An exposed β-strand poses a particular chemical problem. A binder has to displace water from its backbone amides and carbonyls and supply replacement hydrogen bonds, while also accommodating the side chains on either face. At this site on the hydrogenase maturation factor HypA from Phycisphaerales, leucines and valines are interleaved with charged residues, with a helix and a loop alongside.

Target sequence: MHEFSLATSMVDLVKANCPEGEELESITIEAGPMRGIEPQAMQWAWEAATQHTPIAGCKLQLIQQPWKLHCPDCQTSFEADDMFTDCECGCDKTSPVDCDNLRLVRLTLKDKVGVSDS

Starting design, a 74-residue minibinder: SPKYKIVGAELTYTLDGKTYVIPLEIDPNVPLSDEENKEIMRKFINLKNEVRKMAAEIGAKSLGTLITFEFIPQ

Structures and outcomes alike came from prediction, and none was measured.

In the starting model, the binder's third strand ran antiparallel to the target's strand from V105 to D111. The binder's first helix lay against target P19 and E22 and reached target D111, while Y4, on the binder's first strand, met target L13, R103 and L104. Each mutant carried swaps in the binder, made on the best design so far and compared with it.

## Mutant 1: F69W/F71L

F69W/F71L came out far behind in the prediction. Both phenylalanines belonged to the binder's pairing strand, where F69 touched target L109 and F71 lay across target L104 through L107. The mutant could not be placed reliably. Enlarging one ring while removing the other may have spoiled the fit, but the effects could not be separated.

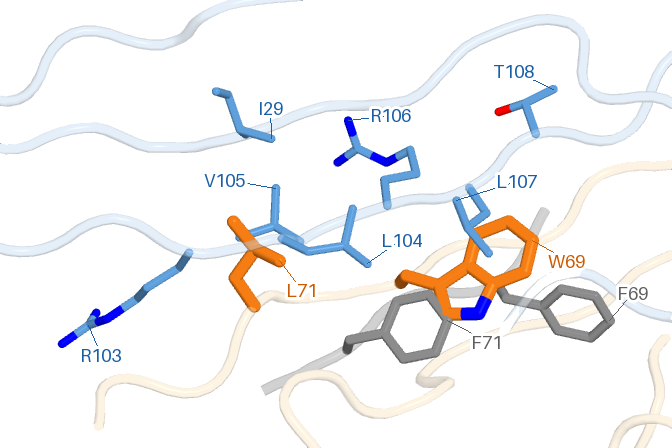
F69W/F71L overlaid on the earlier pose near target L104 to L107, with old side chains gray, new ones orange and target residues blue. Each close-up shows one of several predicted models, with close polar atoms joined by dashes; the text counts only contacts that most of the models share.

## Mutant 2: I45R

I45R was computed to be strongly unfavorable. In the binder's helix, I45 had nestled against target P19, E22 and L109, and with arginine there was no dependable model of the complex. Although E22 offered an opposite charge, the proline and leucine probably made this a poor place for a long, charged side chain.

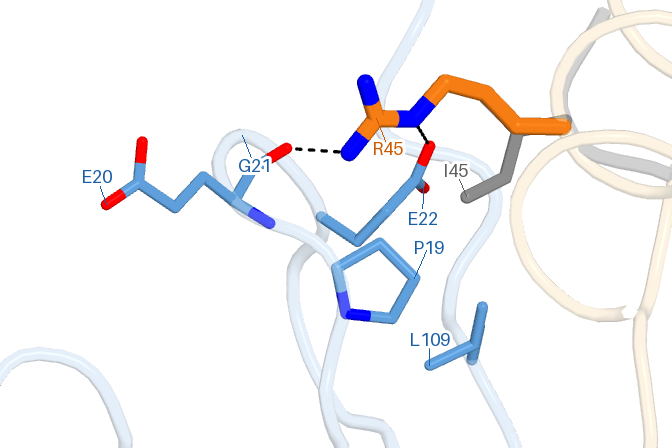
I45R beside target P19, E22 and L109.

## Mutant 3: K38Y/T68H

With K38Y/T68H, the prediction stayed about level. Helix position 38 made no consistent contact with the target as either residue. On the pairing strand, H68 kept the threonine's contact with target R106 and added contact and a hydrogen bond with target T108, while binder Y4 lost touch with target R103. The new bond brought no net gain, and neither swap was kept.

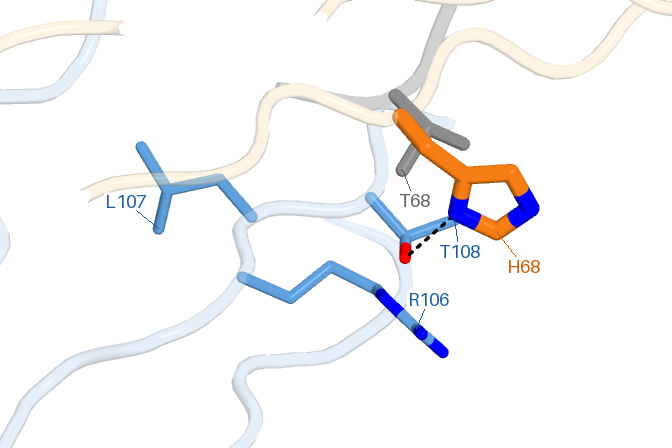
T68H beside target R106, L107 and T108.

## Mutant 4: K61Q/T68F

The pair K61Q/T68F came out well behind in the prediction, leaving the binder's placement uncertain. Binder K61 sat in a loop with no regular target partner, whereas T68 rested against target R106. Since histidine had been tolerated at 68, a ring alone was an unlikely explanation. Phenylalanine's lack of a polar group may have mattered, though the loop swap could also have contributed.

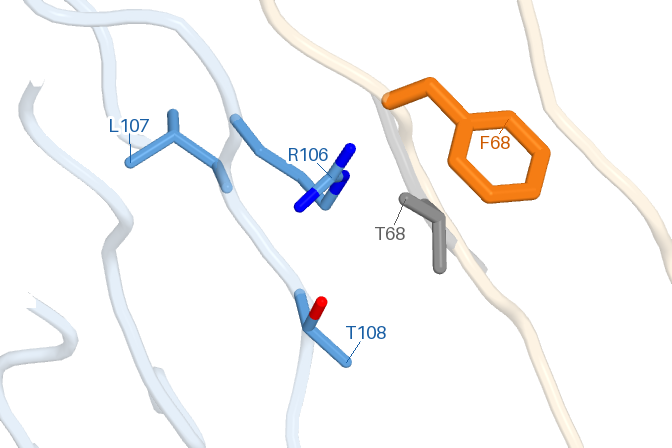
T68F overlaid on the earlier pose near target R106 and T108.

## Mutant 5: F71Y

On its own, F71Y was computed to be highly unfavorable. Binder F71 had covered target L104 through L107 and shared a backbone hydrogen bond with V105. Adding just a hydroxyl left no trustworthy arrangement of the complex. The ring seemed to occupy a snug, largely nonpolar spot, where an oxygen would need both extra room and a bonding partner.

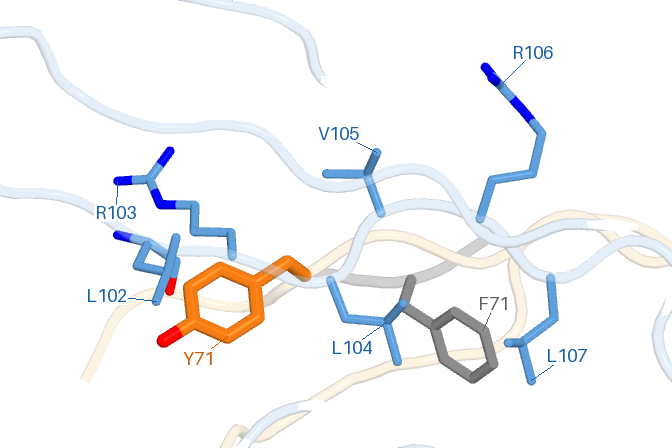
F71Y overlaid on the earlier pose near target L102 to L107.

## Mutant 6: A60G/F71R

A60G/F71R fell far behind in the prediction, and no reliable complex emerged. Binder A60 was a loop residue without a lasting target contact, although glycine could have loosened that loop. Arginine at 71 was the likelier culprit, because it replaced a nonpolar ring with a positive charge close to target R103 and R106.

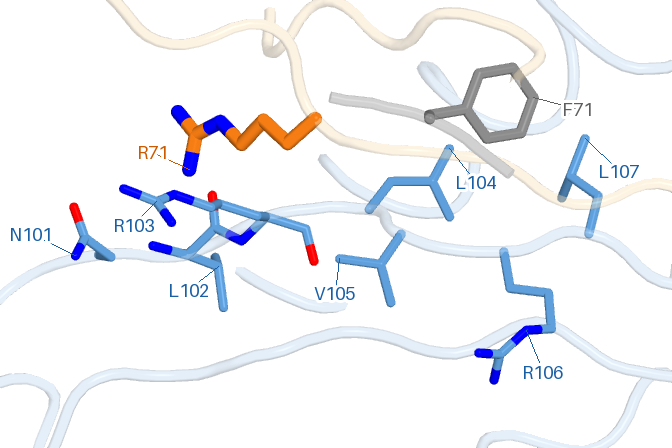
F71R overlaid on the earlier pose near target R103, L104 and R106.

## Mutant 7: G64P

G64P came out ahead in the prediction and became the best design so far. Near the beginning of the pairing strand, glycine and proline each only grazed target D111. The gains lay elsewhere: binder R52 formed a hydrogen bond to the backbone of target G114, and binder A55 met target V115. Proline restricts backbone rotation, so it may have held this region in a shape suited to the target's tail.

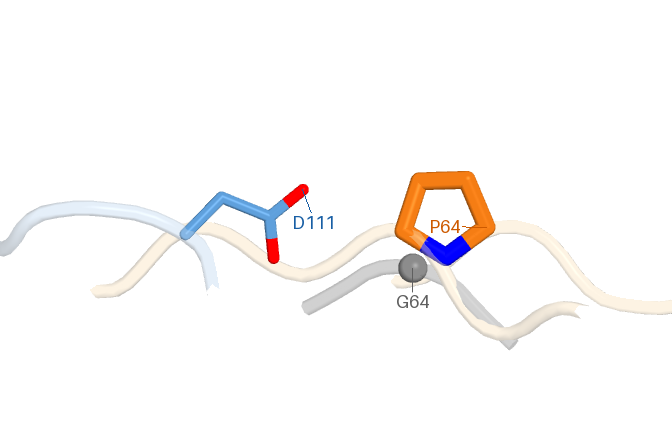
G64P beside target D111.

## Mutant 8: R52E/T65I

The computed effect of R52E/T65I was strongly unfavorable. Binder R52 had lain against target K112 and bonded to G114, whereas glutamate merely brushed K112. Binder I65 touched target D111 but lacked the threonine's hydrogen bonds to it. The salt bridge from binder K48 to target E22 disappeared, as did binder A55's contact with target V115. A negative charge near D111 was a plausible cause, though neither swap was isolated.

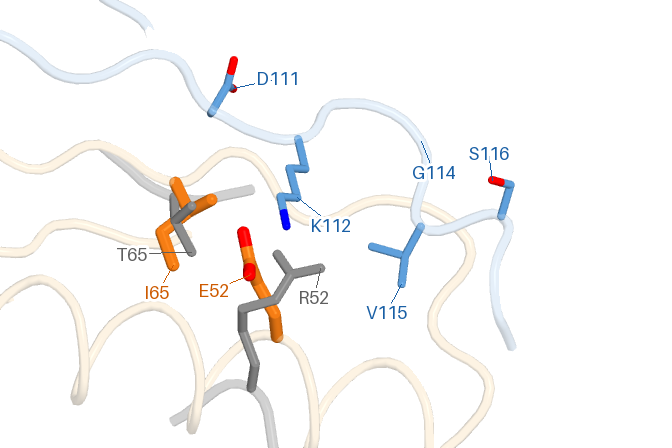
R52E/T65I beside target D111, K112 and G114.

## Mutant 9: T65E

T65E was computed to be roughly neutral and was not kept. Binder E65 retained the backbone hydrogen bond to target D111, but the threonine's other bond gave way to a close approach of like charges. Binder F71 also lost its side-chain contact with target V105. That these changes cost so little suggested that the threonine hydroxyl was dispensable.

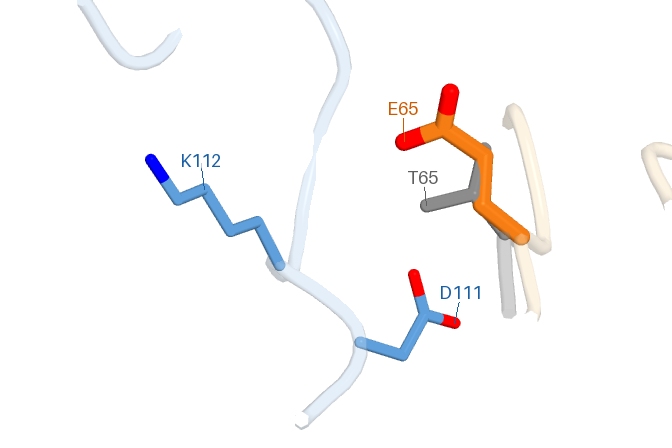
T65E beside target D111 and K112.

## Mutant 10: I67F

The prediction put I67F far behind. Like the isoleucine, binder F67 touched target L109 and paired with its backbone, but the binder as a whole moved. Binder Y4 left target L13, I45 left target L109, and R52 lost its bond to target G114. The larger ring probably could not fit in the middle of the strand without displacing the surrounding interface.

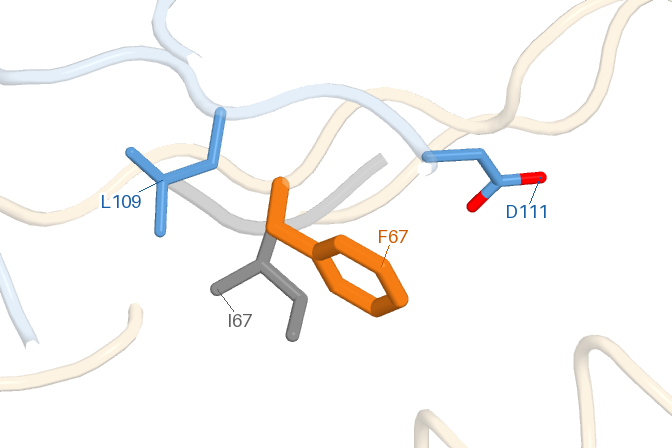
I67F beside target L109 and D111.

## Mutant 11: F69W

F69W alone proved highly unfavorable in the computation. Binder F69 had paired with the backbone of target L107 and leaned on L109, while the tryptophan version had no credible placement. The fused indole was probably too broad for this space. This swap could therefore have accounted for the first mutant's result, although that did not show F71L to be harmless.

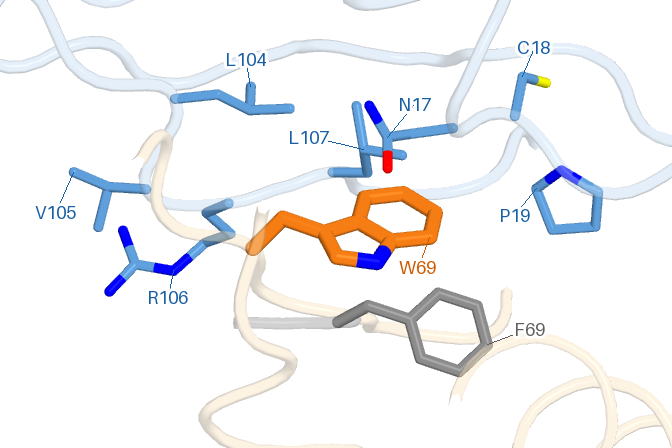
F69W overlaid on the earlier pose near target N17, P19 and L107.

## Mutant 12: T68Q/F71I

T68Q/F71I came out a long way behind in the prediction, with the binder's position unresolved. In the best design so far, T68 touched target R106 and hydrogen-bonded to target T108, a role that glutamine might also have filled. Isoleucine kept position 71 hydrophobic but lacked the ring's reach and flat face. That seemed the likelier problem, though the pairing left it unproven.

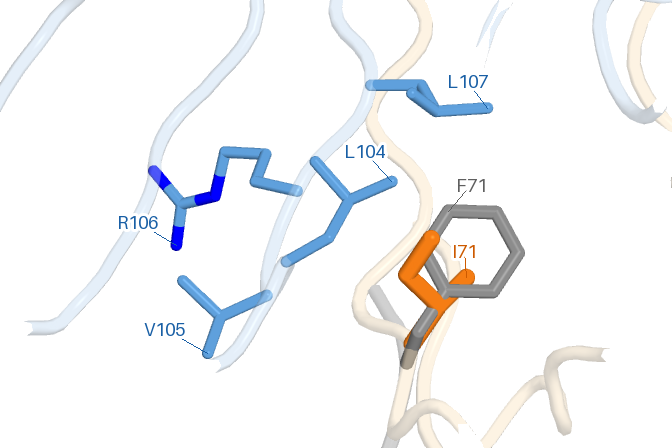
F71I beside target L104 to L107.

## Mutant 13: L24E/T65I

The prediction placed L24E/T65I ahead, and both swaps were carried forward. Position 24, on the binder's second strand, had no stable target contact before or after. Binder I65 replaced the threonine's polar interactions with side-chain contact and backbone-to-backbone pairing at target D111. Binder K48 also reached D111, and binder L66 met target E25 and K110, while the contacts from binder I45 to target L109 and from binder R52 to target G114 were lost.

Isoleucine favors strand geometry and may have firmed up the pairing, but an indirect effect of L24E remained possible. The result also pointed toward R52E as the liability in mutant 8.

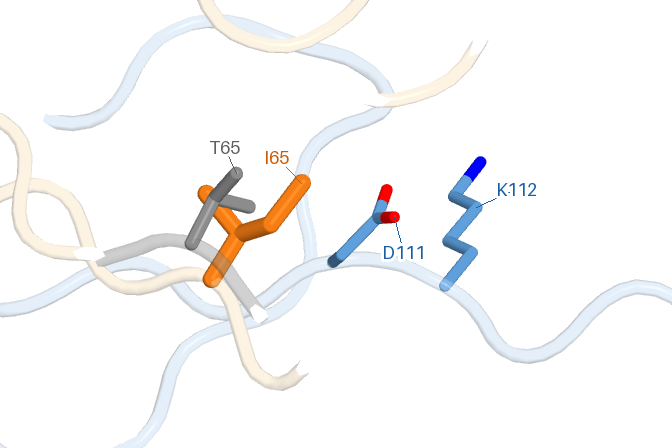
T65I beside target D111 and K112.

## Mutant 14: F69Y/F71Y

Together, F69Y and F71Y were computed to be very unfavorable. Binder Y69 preserved the phenylalanine's contacts with target L107 and L109. Binder Y71 stayed paired with target V105 and still touched L107, but no longer lay against L104 or R106. This reduced coverage, along with the earlier result for F71Y alone, implicated position 71.

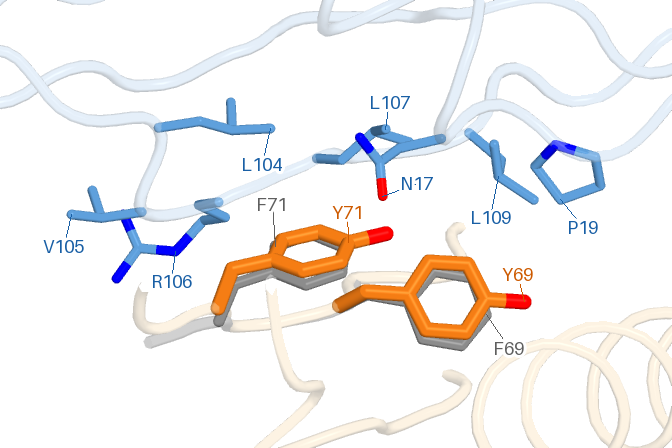
F69Y/F71Y beside target L104, V105, L107 and L109.

## Mutant 15: R52K/F69Y

R52K/F69Y came out ahead in the prediction, giving a new best design so far. Binder K52 kept the salt bridge that arginine had been making with target D111 and also rested against that residue. Binder Y69 made the same contacts as phenylalanine. Binder A55 now touched target V113, binder L63 paired with the V113 backbone, and binder I65 reached target K112, although binder L66 left target E25.

The longer strand pairing offered a plausible reason for the gain, but it could not be assigned to either swap. Tyrosine was at least tolerated at 69.

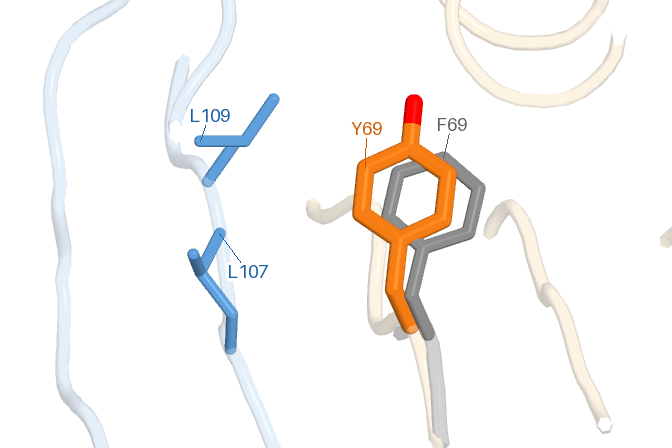
F69Y beside target L107 and L109.

## Mutant 16: F71V

F71V trailed far behind in the prediction. Binder V71 kept the backbone bond to target V105 and touched L104 and V105, but fell short of R106 and L107. Binder Y4 lost its contact with target R103 and its bond to L104, and binder I65 lost side-chain contact with target D111. Hydrophobicity and strand preference were apparently insufficient without the ring's surface area.

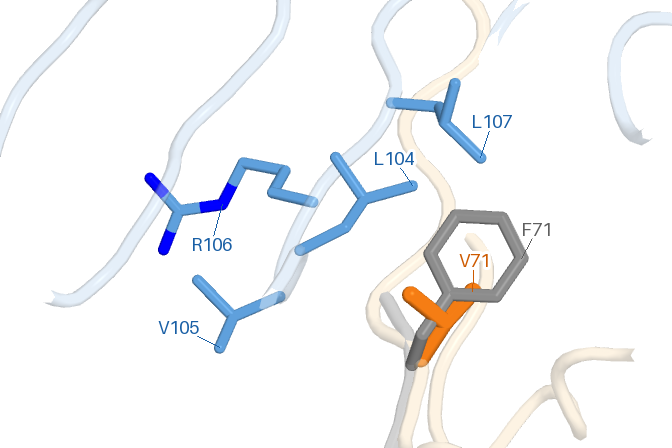
F71V beside target L104 to L107.

## Mutant 17: Y4D/G59L

For Y4D/G59L, the computed outcome was strongly unfavorable, and the complex could not be modelled with confidence. Binder Y4 had touched target L13, R103 and L104 and bonded to the L104 backbone, while loop residue G59 only skimmed target V115. Aspartate may have suited the leucines poorly, or leucine may have strained a turn that relied on glycine.

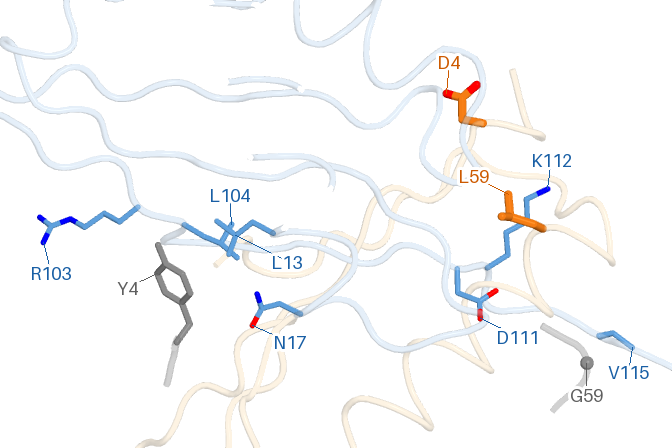
Y4D/G59L overlaid on the earlier pose near target L13, L104 and V115.

## Mutant 18: Y4L

Y4L left the prediction essentially unchanged and was not adopted. Binder L4 touched target L13, N17 and L104, giving up the tyrosine's hydrogen bond and its contact with R103. Binder F71 also lost touch with target L104. Nonpolar coverage of the leucines thus appeared sufficient at position 4, without a ring or hydroxyl.

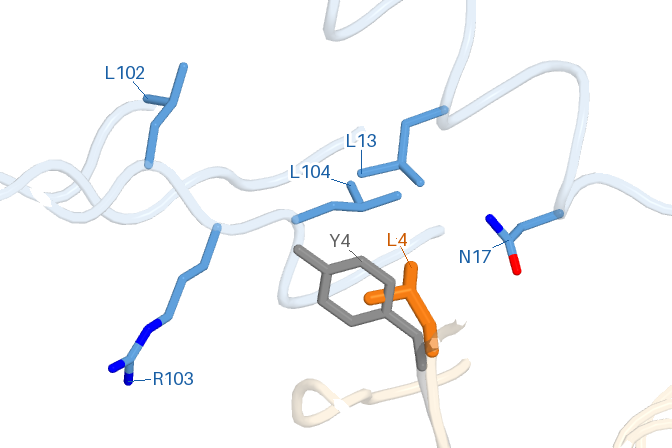
Y4L beside target L13, N17 and L104.

## Mutant 19: P64M/F71Q

P64M/F71Q was computed to be heavily unfavorable. Binder P64 had only grazed target D111 and V113, whereas M64 touched target E25, T108 and K110. Binder Q71 met only target R103. The strand had slipped by two residues, so binder L63, I65 and I67 now paired with target D111, L109 and L107, respectively. Backbone bonds can form in several registers, and losing the ring, the proline or both probably removed the preference for the original one.

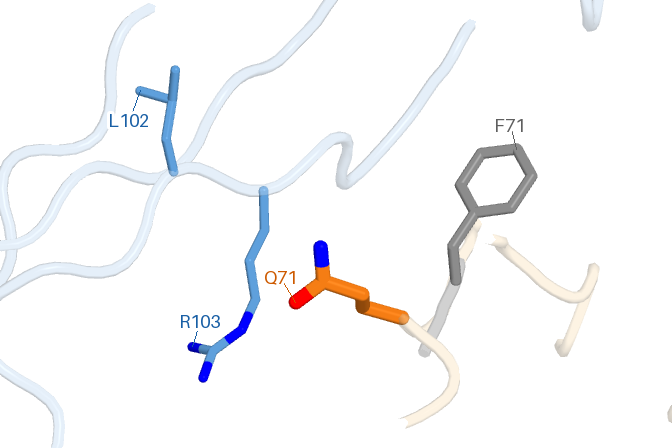
F71Q near target L102 and R103, with the old binder overlaid on the new pose.

## The resulting design

The best design overall was mutant 15, carrying L24E/R52K/G64P/T65I/F69Y. It came out far ahead of the start in the prediction, with a confidently modelled interface.

Final sequence: SPKYKIVGAELTYTLDGKTYVIPEEIDPNVPLSDEENKEIMRKFINLKNEVKKMAAEIGAKSLPILITYEFIPQ

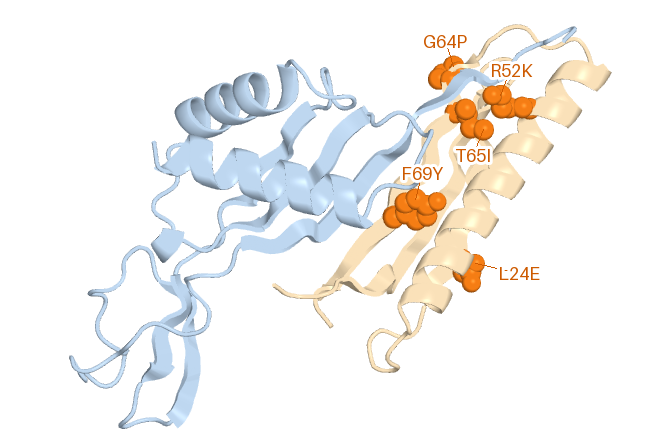
The final complex, with the target pale blue, the binder pale orange and side chains that differ from the start as orange spheres.

## What this target wants

The predictions favored a binder strand paired in register along target V105 to V113, through binder positions 71, 69, 67, 65 and 63. The clearest preference was phenylalanine at 71. Tyrosine and valine each fell far behind alone, as did every combination that replaced it. Position 69 accepted phenylalanine or tyrosine but not tryptophan, and 67 favored isoleucine over phenylalanine. Proline at 64 helped despite making little contact itself. Position 65 was permissive, with isoleucine part of a favorable pair, and 68 tolerated the polar side chains of threonine and histidine.

Around the strand, the models favored a hydrophobic residue at binder 45 against target P19, and tyrosine or leucine at binder 4 against target L13 and L104. The final interface also matched charges, with binder K48 and K52 facing target D111, K48 also reaching target E22, and binder E70 facing target R106. The predictions argued against arginine at 45, excess bulk at 67 or 69 and any swap tried at 71. Acidic residues at 4 and 52 also looked best avoided, though that evidence came only from paired swaps.